Substitutions in a nanobody against an HTH cro/C1-type protein

The target is an HTH cro/C1-type domain-containing protein from Gammaproteobacteria, or possibly one domain of it: MNSLAPYLDELKKMKELGSDAELARFLGVSRTHISQIRSGIHMGELLCFELALMLKRKPIELLALNRAIRSKDSRLKRYWLDIHSQCMAK

The starting binder is a nanobody (VHH) of 125 residues: QVQLVESGGGSVQAGGSLRLSCAASGKNLSNYTIGWFRQAPGKEREGVAALSWDLITTYYADSVKGRFTVSLDNAKNTVYLQMNSLKPEDTALYYCAALRGIRFSFSAPESEFYWGQGTQVTVSA

Modelled complex:
């Protein structure tokens, strides 16, 4: 998993948001920001934390993936991906 | 669509307390932030307090901070405004309002809110 897009899709379903335009308005961000996240760019840490709370997930699940996405060093990226995978396996 | 029903307004002497209730009904209430506005005669409507339903984040206007508390009873789908140490300057028509999203903005266009009917609060000296 190399983007937070699946979590955005889950929120859209949960909140009955019919488009990325509606999702952007709901989150208080631009449509461009939603597109960037879908293309594999990280989101801001506060928004990522709030997304996890709304999805009723432990924040570390989403924060770990978000940190992996922004990591340039392959060892650090693997560390965060391993943490994310542990949250998914539970 | 959200419907809001307010209660708890009335007359009280300065220094007294009142609790306003805003009972919400409708689909997907957790998608909303609920706020309180007030409007005194001859003045513009002003934001008082707000609470995001899902995130439980609160905001207060400076003029009421420390005296007013907003809270949510999720089991009853009701937002409360507890008003303590009331002053004559708090005399106003109080509205609850719902705005879709995780951020409440008191400056959003009035057409984006779902409004209650308002409840009068009168504080006598």
């Amino acid at each position: 998993m190399n983007s937070l897009a699946p979590y955005l899709d889950e929120l859209k379903k949960m909140k009955e948001l019919g488009s990325d335009a509606e999702l952007a308005r709901f989150l208080g961000v631009s449509r461009t920001h939603i597109s960037q996240i879908r293309s594999g760019i990280h989101m801001g840490e506060l928004l990522c934390f709030e997304l996890a709370l709304m999805l009723k997930r432990k924040p570390i699940e989403l924060l770990a993936l978000n940190r992996a996405i922004r990591s340039k060093d392959s060892r650090l990226k693997r560390y965060w991906l391993d943490i994310h995978s542990q949250c998914m396996a539970k | 669509q959200v419907q809001l029903v307010e209660s708890g307004g009335g007359s009280v002497q300065a220094g007294g307390s009142l609790r306003l209730s805003c009972a919400a009904s409708g689909k997907n209430l957790s998608n909303y932030t609920i706020g309180w506005f007030r409007q005194a005669p001859g003045k513009e409507r002003e934001g008082v307090a707000a609470l995001s339903w899902d995130l439980i984040t609160t905001y207060y206007a400076d003029s009421v901070k420390g005296r007013f508390t907003v809270s949510l009873d999720n089991a009853k789908n009701t937002v409360y405004l507890q008003m303590n140490s009331l002053k004559p300057e708090d005399t106003a028509l109080y509205y609850c309002a719902a705005l879709r999203g995780i951020r409440f903005s008191f400056s959003a266009p009035e057409s984006e809110f779902y409004w209650g009917q308002g409840t009068q609060v009168t504080v006598s000296a």

The site is largely helical, with hydrophobic target residues such as Phe26, Leu27 and Met54 and charged ones such as Lys15 and Glu50. The nanobody starts with all three binding loops engaged. CDR1 meets target Lys15, Glu16 and Phe26, CDR2 reaches target Lys15 and the stretch from Glu50 to Met54, and CDR3 touches both the hydrophobic and the charged residues.

Numbering is sequential along each chain, and residues belong to the nanobody unless marked as the target's. Every structure here, and every verdict on whether binding rises, falls or holds, is computed rather than measured. Each design is made from and compared with the current lead, the best so far.

Q: Leu55 in CDR2 rests against target Glu50, Leu53 and Met54. What does Leu55→Ile do?

A: Predicted binding is about the same, so the starting design remains the current lead. Ile55 keeps only the contact with target Glu50, which suggests that leucine's wider reach adds little.

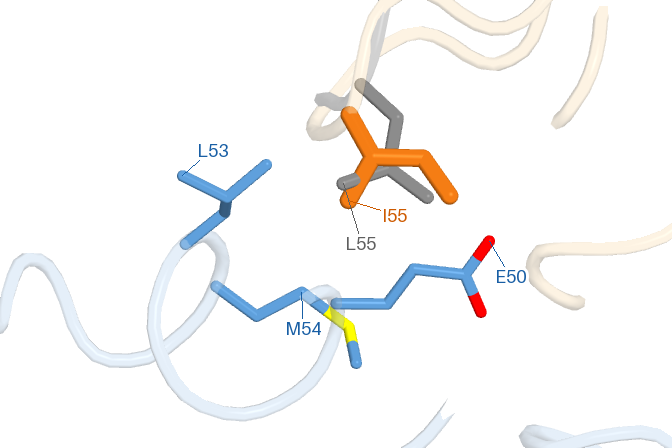
Leu55→Ile beside target Glu50, Leu53 and Met54, with the old side chain gray, the new one orange and target residues blue. These views use one predicted model apiece and draw its polar contacts as dashes; some don't hold up in repeat predictions, and the text doesn't count them.

Q: Gly101 in CDR3 just grazes target Phe26. How does Gly101→Asn fare?

A: The design is predicted to bind more weakly. Its placement on the target is uncertain, so the idea that this loop needs glycine's small size or flexibility is only an inference.

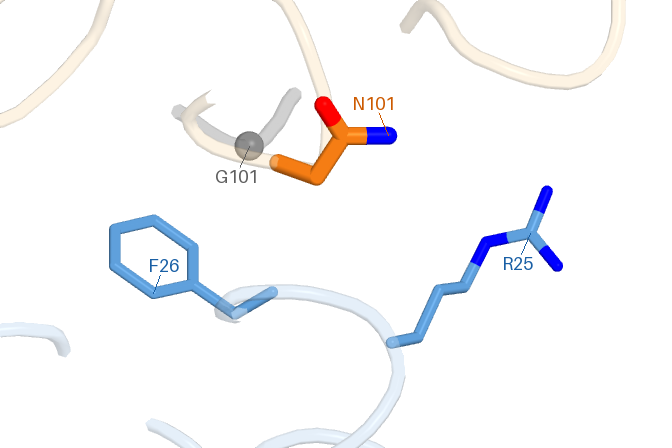
Gly101→Asn near target Arg25 and Phe26.

Q: Ile102 in CDR3 forms a backbone-to-backbone hydrogen bond with target Phe26 and nestles against target Phe26, Leu27 and Met54. What follows from Ile102→Gln?

A: A large predicted loss follows. No reliable bound arrangement emerges, but a polar amide is probably a poor match for this hydrophobic patch.

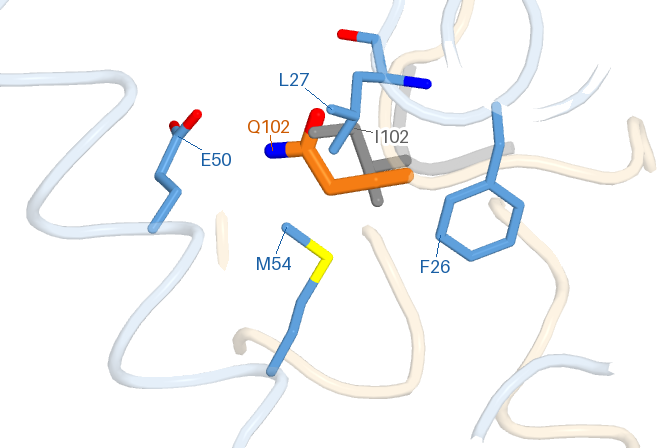
Ile102→Gln with target Phe26, Leu27, Glu50 and Met54.

Q: Asp54 in CDR2 makes a salt bridge with target Lys15. What happens with Asp54→Arg?

A: The modelled interaction gets weaker. The new contacts cannot be assigned with confidence, though reversing the charge presumably replaces attraction to the lysine with repulsion.

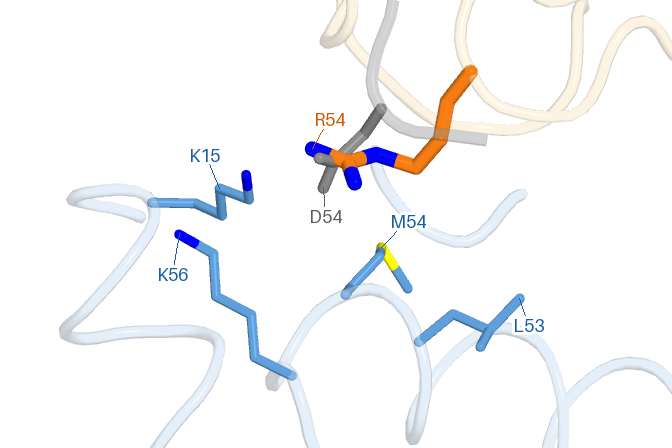
Asp54→Arg with target Lys15, Leu53, Met54 and Lys56.

Q: Phe113 in CDR3 has no consistent contact with the target. What about Phe113→Leu?

A: It is computed to be favorable, and this design becomes the current lead. Leu113 makes no lasting contact either, so the interface does not explain the result.

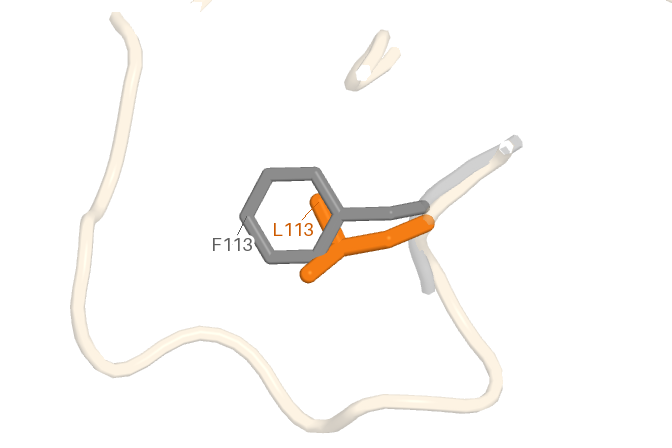
Phe113→Leu, with no target residue close enough to draw.

Q: Leu55 lies against target Glu50, Leu53 and Met54, while Arg100 in CDR3 hydrogen-bonds to the backbone of target Lys15. What do Leu55→Ile and Arg100→Phe do together?

A: The design is predicted to bind much more tightly, and both substitutions join Leu113 in the current lead. Phe100 settles against target Leu17, Glu22, Arg25 and Phe26. Ile55 has no stable contact, but neighboring Ile56 now meets target Glu50 and Met54, and Ser30 gains a backbone hydrogen bond to target Lys15.

Since Leu55→Ile alone made little difference earlier, Phe100 is the likelier source of the gain. Its ring can cover the target's leucine and phenylalanine along with the carbon stems of two charged side chains.

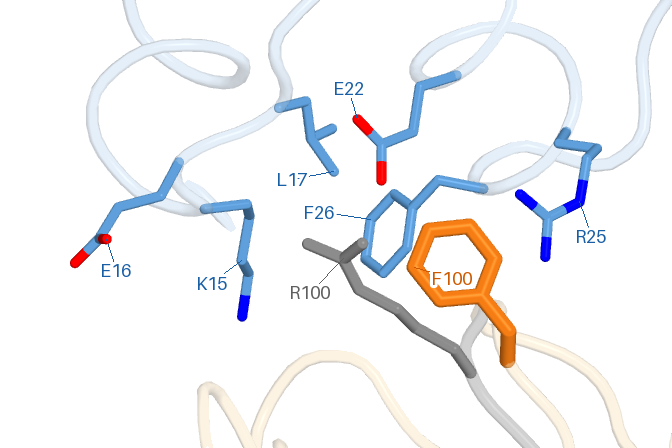
Arg100→Phe with target Lys15, Leu17, Glu22, Arg25 and Phe26.

Q: Ser30 in CDR1 has a backbone hydrogen bond to target Lys15. What is the effect of Ser30→Trp?

A: It is computed to be unfavorable. Trp30 leans on target Lys15 without that bond. Asp54 picks up target Met54 and Ile55 picks up target Glu50, while Ile56 loses both. The bulky ring may shift how the loops sit.

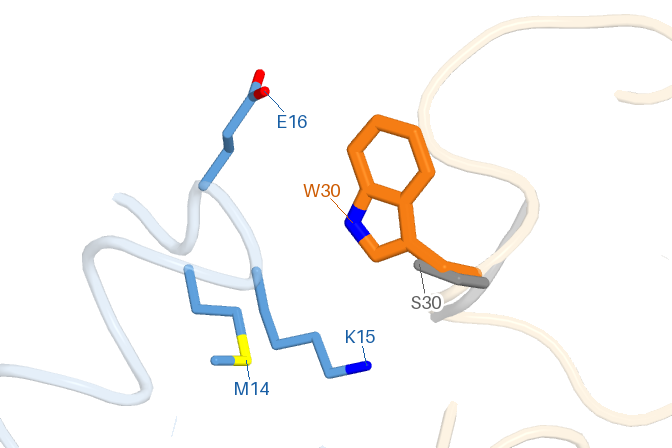
Ser30→Trp beside target Met14, Lys15 and Glu16.

Q: Arg103 in CDR3 forms a salt bridge with target Glu50. How does Arg103→Ser compare?

A: This design is predicted to bind more weakly. Short, neutral Ser103 finds no regular partner on the target, and the missing charge pair is the likely cost.

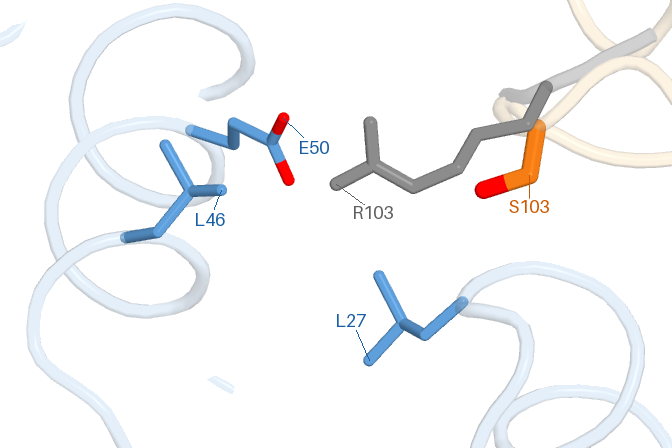
Arg103→Ser with target Leu27, Leu46 and Glu50.

Q: Phe100 covers target Leu17, Glu22, Arg25 and Phe26, and Arg103 pairs with target Glu50. What comes of Phe100→Tyr with Arg103→Met?

A: The modelled interaction gets much weaker. Tyr100 retains only target Arg25 and Phe26, and Met103 scarcely reaches target Glu50. Ile55 gains that glutamate, while Ile56 leaves it and target Met54. Both the added hydroxyl and the lost charge may matter, but their shares cannot be separated.

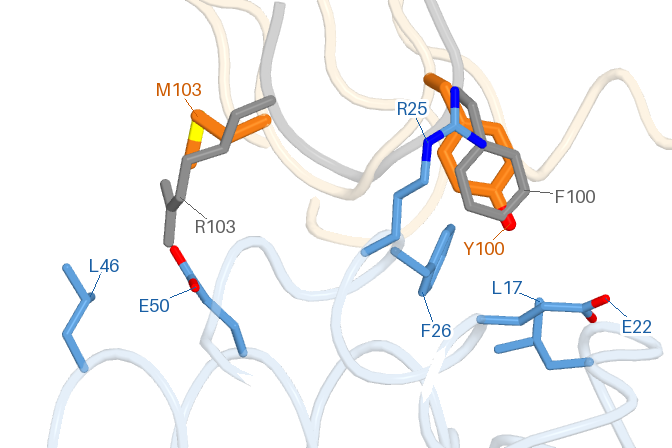
Phe100→Tyr and Arg103→Met with target Leu17, Glu22, Arg25, Phe26 and Glu50.

Q: Ser30 bonds to target Lys15, and Phe100 sits on the patch around target Leu17 and Phe26. What about Ser30→Gln plus Phe100→Asn?

A: The pair brings a large predicted loss. Gln30 only brushes target Lys15, and Asn100 only brushes target Phe26. Again Ile55 gains target Glu50 as Ile56 loses target Glu50 and Met54. A small amide probably cannot replace the ring, though the lost hydrogen bond may also count.

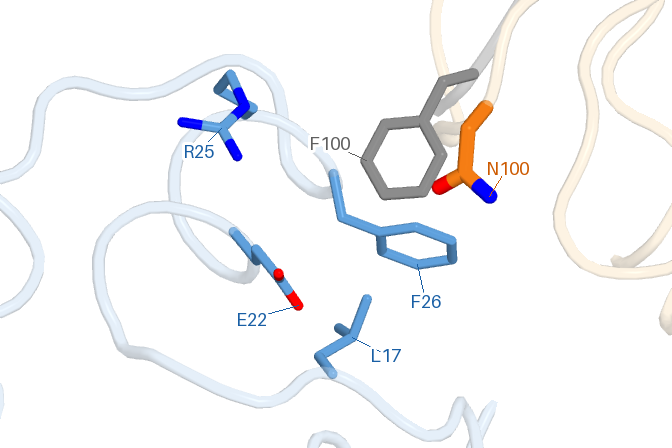
Phe100→Asn with target Leu17, Glu22, Arg25 and Phe26.

Q: Asp54 pairs with target Lys15, while Phe100 contacts target Leu17, Glu22, Arg25 and Phe26. How do Asp54→Glu and Phe100→Arg fare?

A: Together they are computed to be strongly unfavorable. Glu54 forms salt bridges with target Lys15 and Lys56, and Arg100 returns to its hydrogen bond with the backbone of target Lys15. Because position 54 keeps its charge pairing, losing the ring's packing is the more plausible cause.

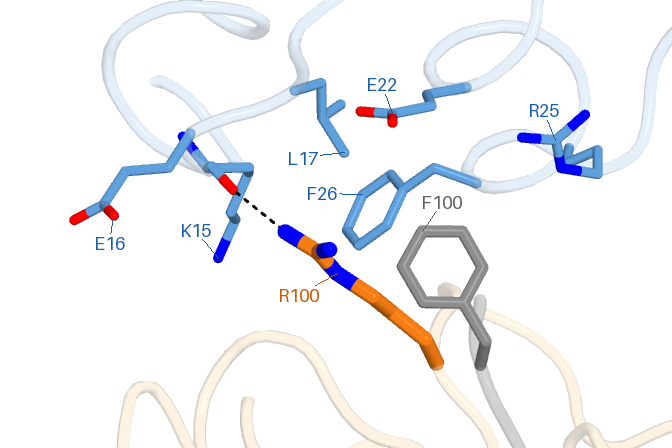
Phe100→Arg with target Lys15, Leu17, Glu22, Arg25 and Phe26.

Q: With Arg103 bridging to target Glu50, what does Arg103→Leu do?

A: The result is a predicted loss. Leu103 makes no persistent contact, so a hydrophobic side chain seems no more able than serine to stand in for the positive charge.

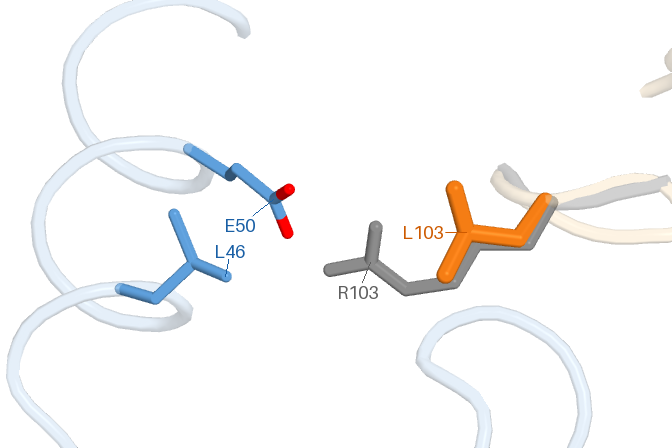
Arg103→Leu near target Leu46 and Glu50.

Q: Asn31 in CDR1 hydrogen-bonds to the backbone of target Lys15 and lies against that residue and target Phe26. What happens with Asn31→Met?

A: The design is predicted to bind far more weakly. Met31 touches both residues but lacks the hydrogen bond. Phe100 loses target Glu22 and Ile56 loses target Glu50 and Met54, although Ile55 gains target Glu50. Asparagine's amide may act as an anchor that positions the other loops.

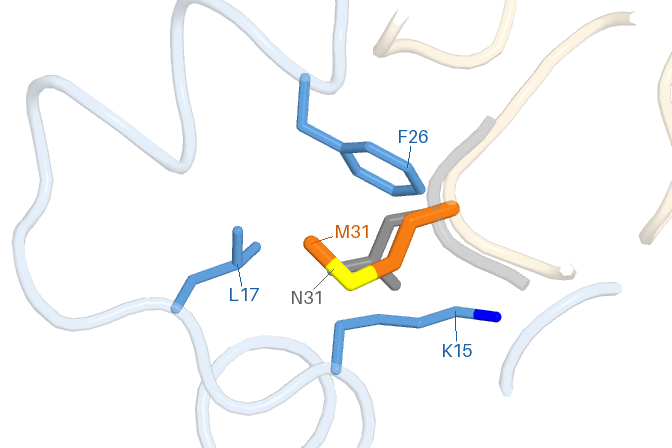
Asn31→Met with target Lys15, Leu17 and Phe26.

Q: Gly101 makes only a glancing contact with target Phe26. What follows from Gly101→Lys?

A: The modelled interaction gets far weaker. Lys101 merely skims target Arg25 and Phe26. Ile55 gains target Leu53 and Ile102 gains target Glu50, but Ser30 loses its backbone bond, Asn31 loses target Phe26 and Ile56 loses target Glu50. As with asparagine, adding a side chain may disturb the loop's fit.

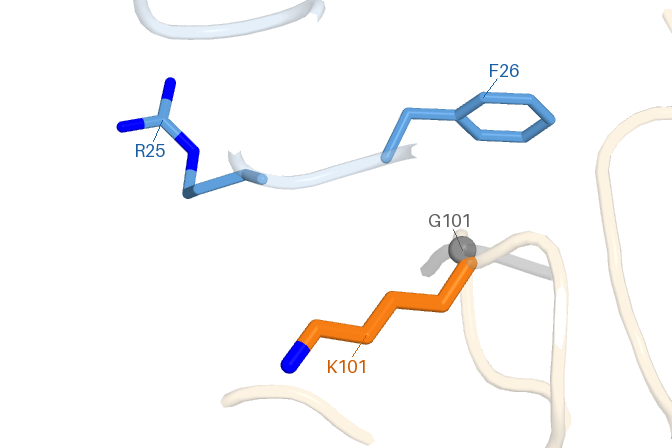
Gly101→Lys near target Arg25 and Phe26.

Q: Phe100 spans target Leu17, Glu22, Arg25 and Phe26. How does Phe100→Leu compare?

A: It is computed to be unfavorable. Leu100 keeps just a faint contact with target Phe26. Ser30's backbone bond disappears, and Ile56 leaves target Glu50 and Met54 as Ile55 takes up the glutamate. Hydrophobicity alone seems insufficient without the broad, flat ring.

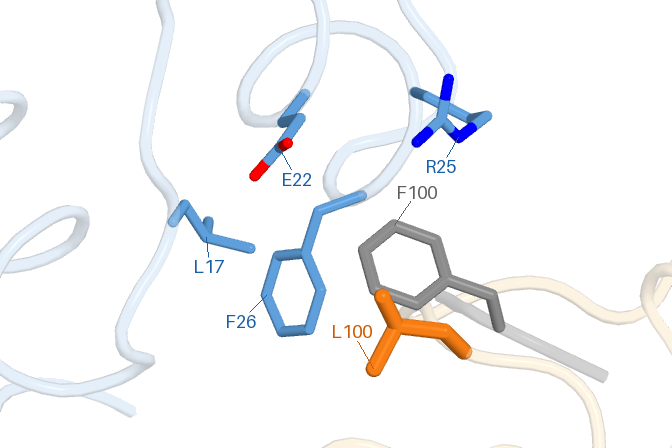
Phe100→Leu with target Leu17, Glu22, Arg25 and Phe26.

Q: Ser30 bonds to target Lys15, and Ile102 sits against target Phe26, Leu27 and Met54. What do Ser30→Asp and Ile102→Lys do?

A: They produce a large predicted loss. Asp30 hardly meets target Lys15, while Lys102 preserves isoleucine's backbone bond and packing partners and adds a salt bridge to target Glu50. Ile56 loses target Glu50 and Met54, and Phe100 loses target Glu22. A charge on the hydrophobic patch may cost more than the bridge repays, though neither substitution is tested alone.

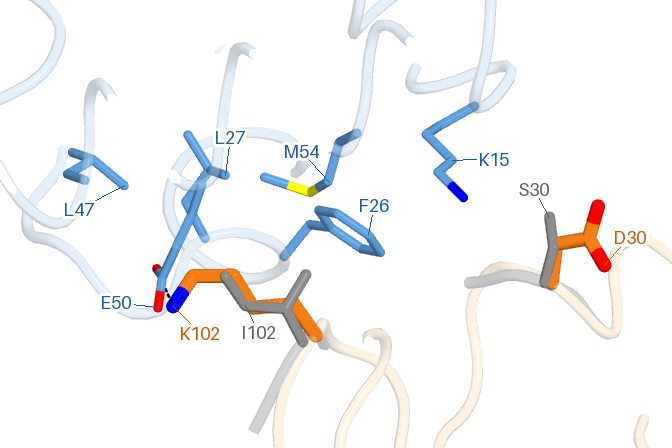
Ser30→Asp and Ile102→Lys with target Lys15, Phe26, Leu27, Glu50 and Met54.

Q: Ile56 in CDR2 rests on target Glu50, Leu53 and Met54. What is the effect of Ile56→Gly?

A: The design is predicted to bind more tightly and becomes the current lead. Gly56 has no sustained contact, but Ile55 now lies against target Glu50 and Met54. Ser30 gives up its backbone bond while still hydrogen-bonding to target Lys15. Glycine may give the loop room or flexibility to seat Ile55.

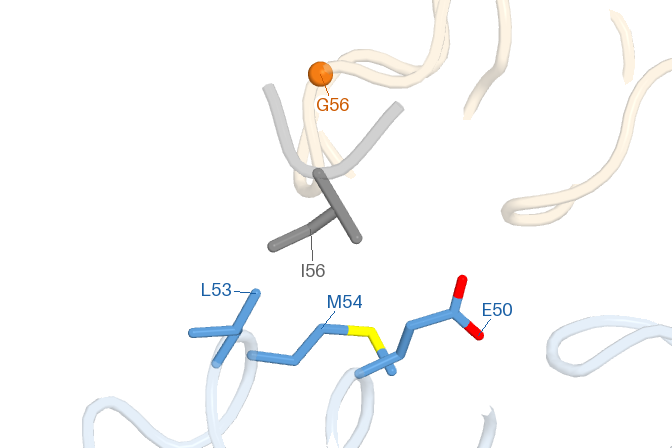
Ile56→Gly beside target Glu50, Leu53 and Met54.

Q: Ser30 hydrogen-bonds to target Lys15, and Glu110 in CDR3 has no regular target partner. What about Ser30→Arg with Glu110→Asp?

A: The modelled interaction gets weaker. Arg30 bonds to the backbone of target Met14 but brings its positive charge close to target Lys15, and Asp110 stays unengaged. Repulsion is a plausible cause, though an indirect effect of Asp110 cannot be excluded.

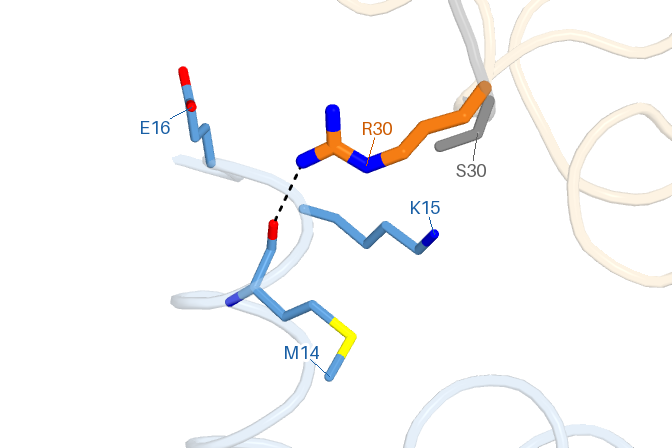
Ser30→Arg beside target Met14, Lys15 and Glu16.

Q: Asn31 bonds to the backbone of target Lys15, and Ile102 contacts target Phe26, Leu27 and Met54. How do Asn31→Leu and Ile102→Leu fare?

A: The combination is computed to be unfavorable. Leu31 touches target Lys15, Leu17 and Phe26 without the hydrogen bond. Leu102 keeps its backbone bond but trades target Leu27 for Glu50, and Phe100 loses target Leu17 and Glu22. The missing anchor, the changed branching at 102 or both could be responsible.

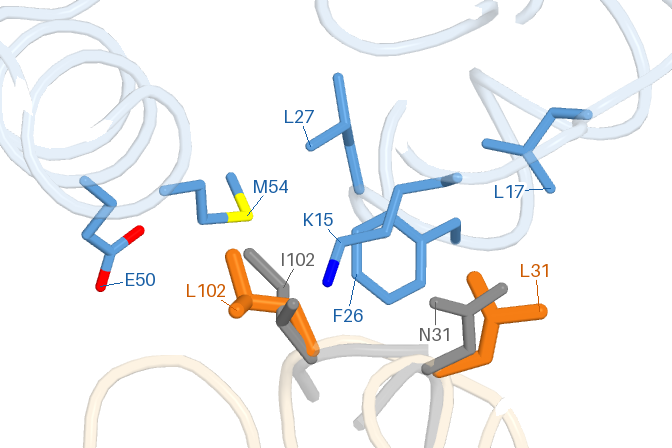
Asn31→Leu and Ile102→Leu with target Lys15, Leu17, Phe26, Leu27, Glu50 and Met54.

The best design overall carries Leu55→Ile, Ile56→Gly, Arg100→Phe and Phe113→Leu. It has a confidently modelled interface and is predicted to bind much more tightly than the starting nanobody.

Its sequence is: QVQLVESGGGSVQAGGSLRLSCAASGKNLSNYTIGWFRQAPGKEREGVAALSWDIGTTYYADSVKGRFTVSLDNAKNTVYLQMNSLKPEDTALYYCAALFGIRFSFSAPESELYWGQGTQVTVSA

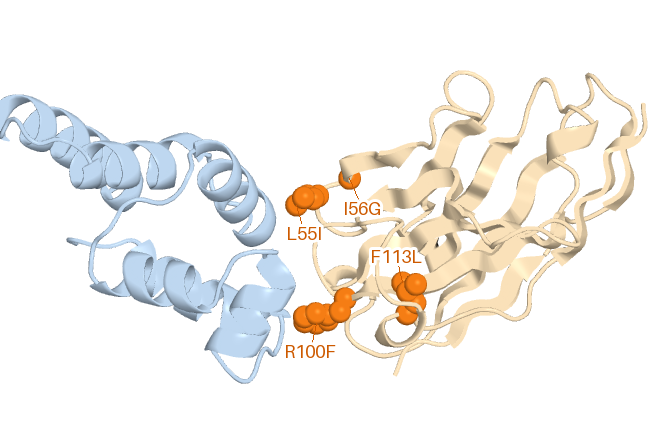
The final complex, with the target pale blue, the nanobody pale orange and side chains that differ from the start as orange spheres.

For this target, the predictions favor hydrophobic coverage around its Phe26. That means a phenylalanine ring at 100, which also reaches target Leu17, Glu22 and Arg25, and isoleucine at 102, which adds target Leu27 and Met54 and a backbone hydrogen bond. Glycine suits the position between them. In CDR2, Ile55 next to Gly56 covers target Glu50 and Met54. Leu113 is also favored, for reasons the contacts do not reveal.

Around this core, the predictions favor matched polar partners: small Ser30, the amide of Asn31 and acidic Asp54 for target Lys15, and positive Arg103 for target Glu50. They argue against bulk at 30, positive charge near target Lys15, a side chain at 101 and polar residues at 102. They also argue against giving up the hydrogen bond at 31, the phenylalanine at 100 or the salt bridge at 103.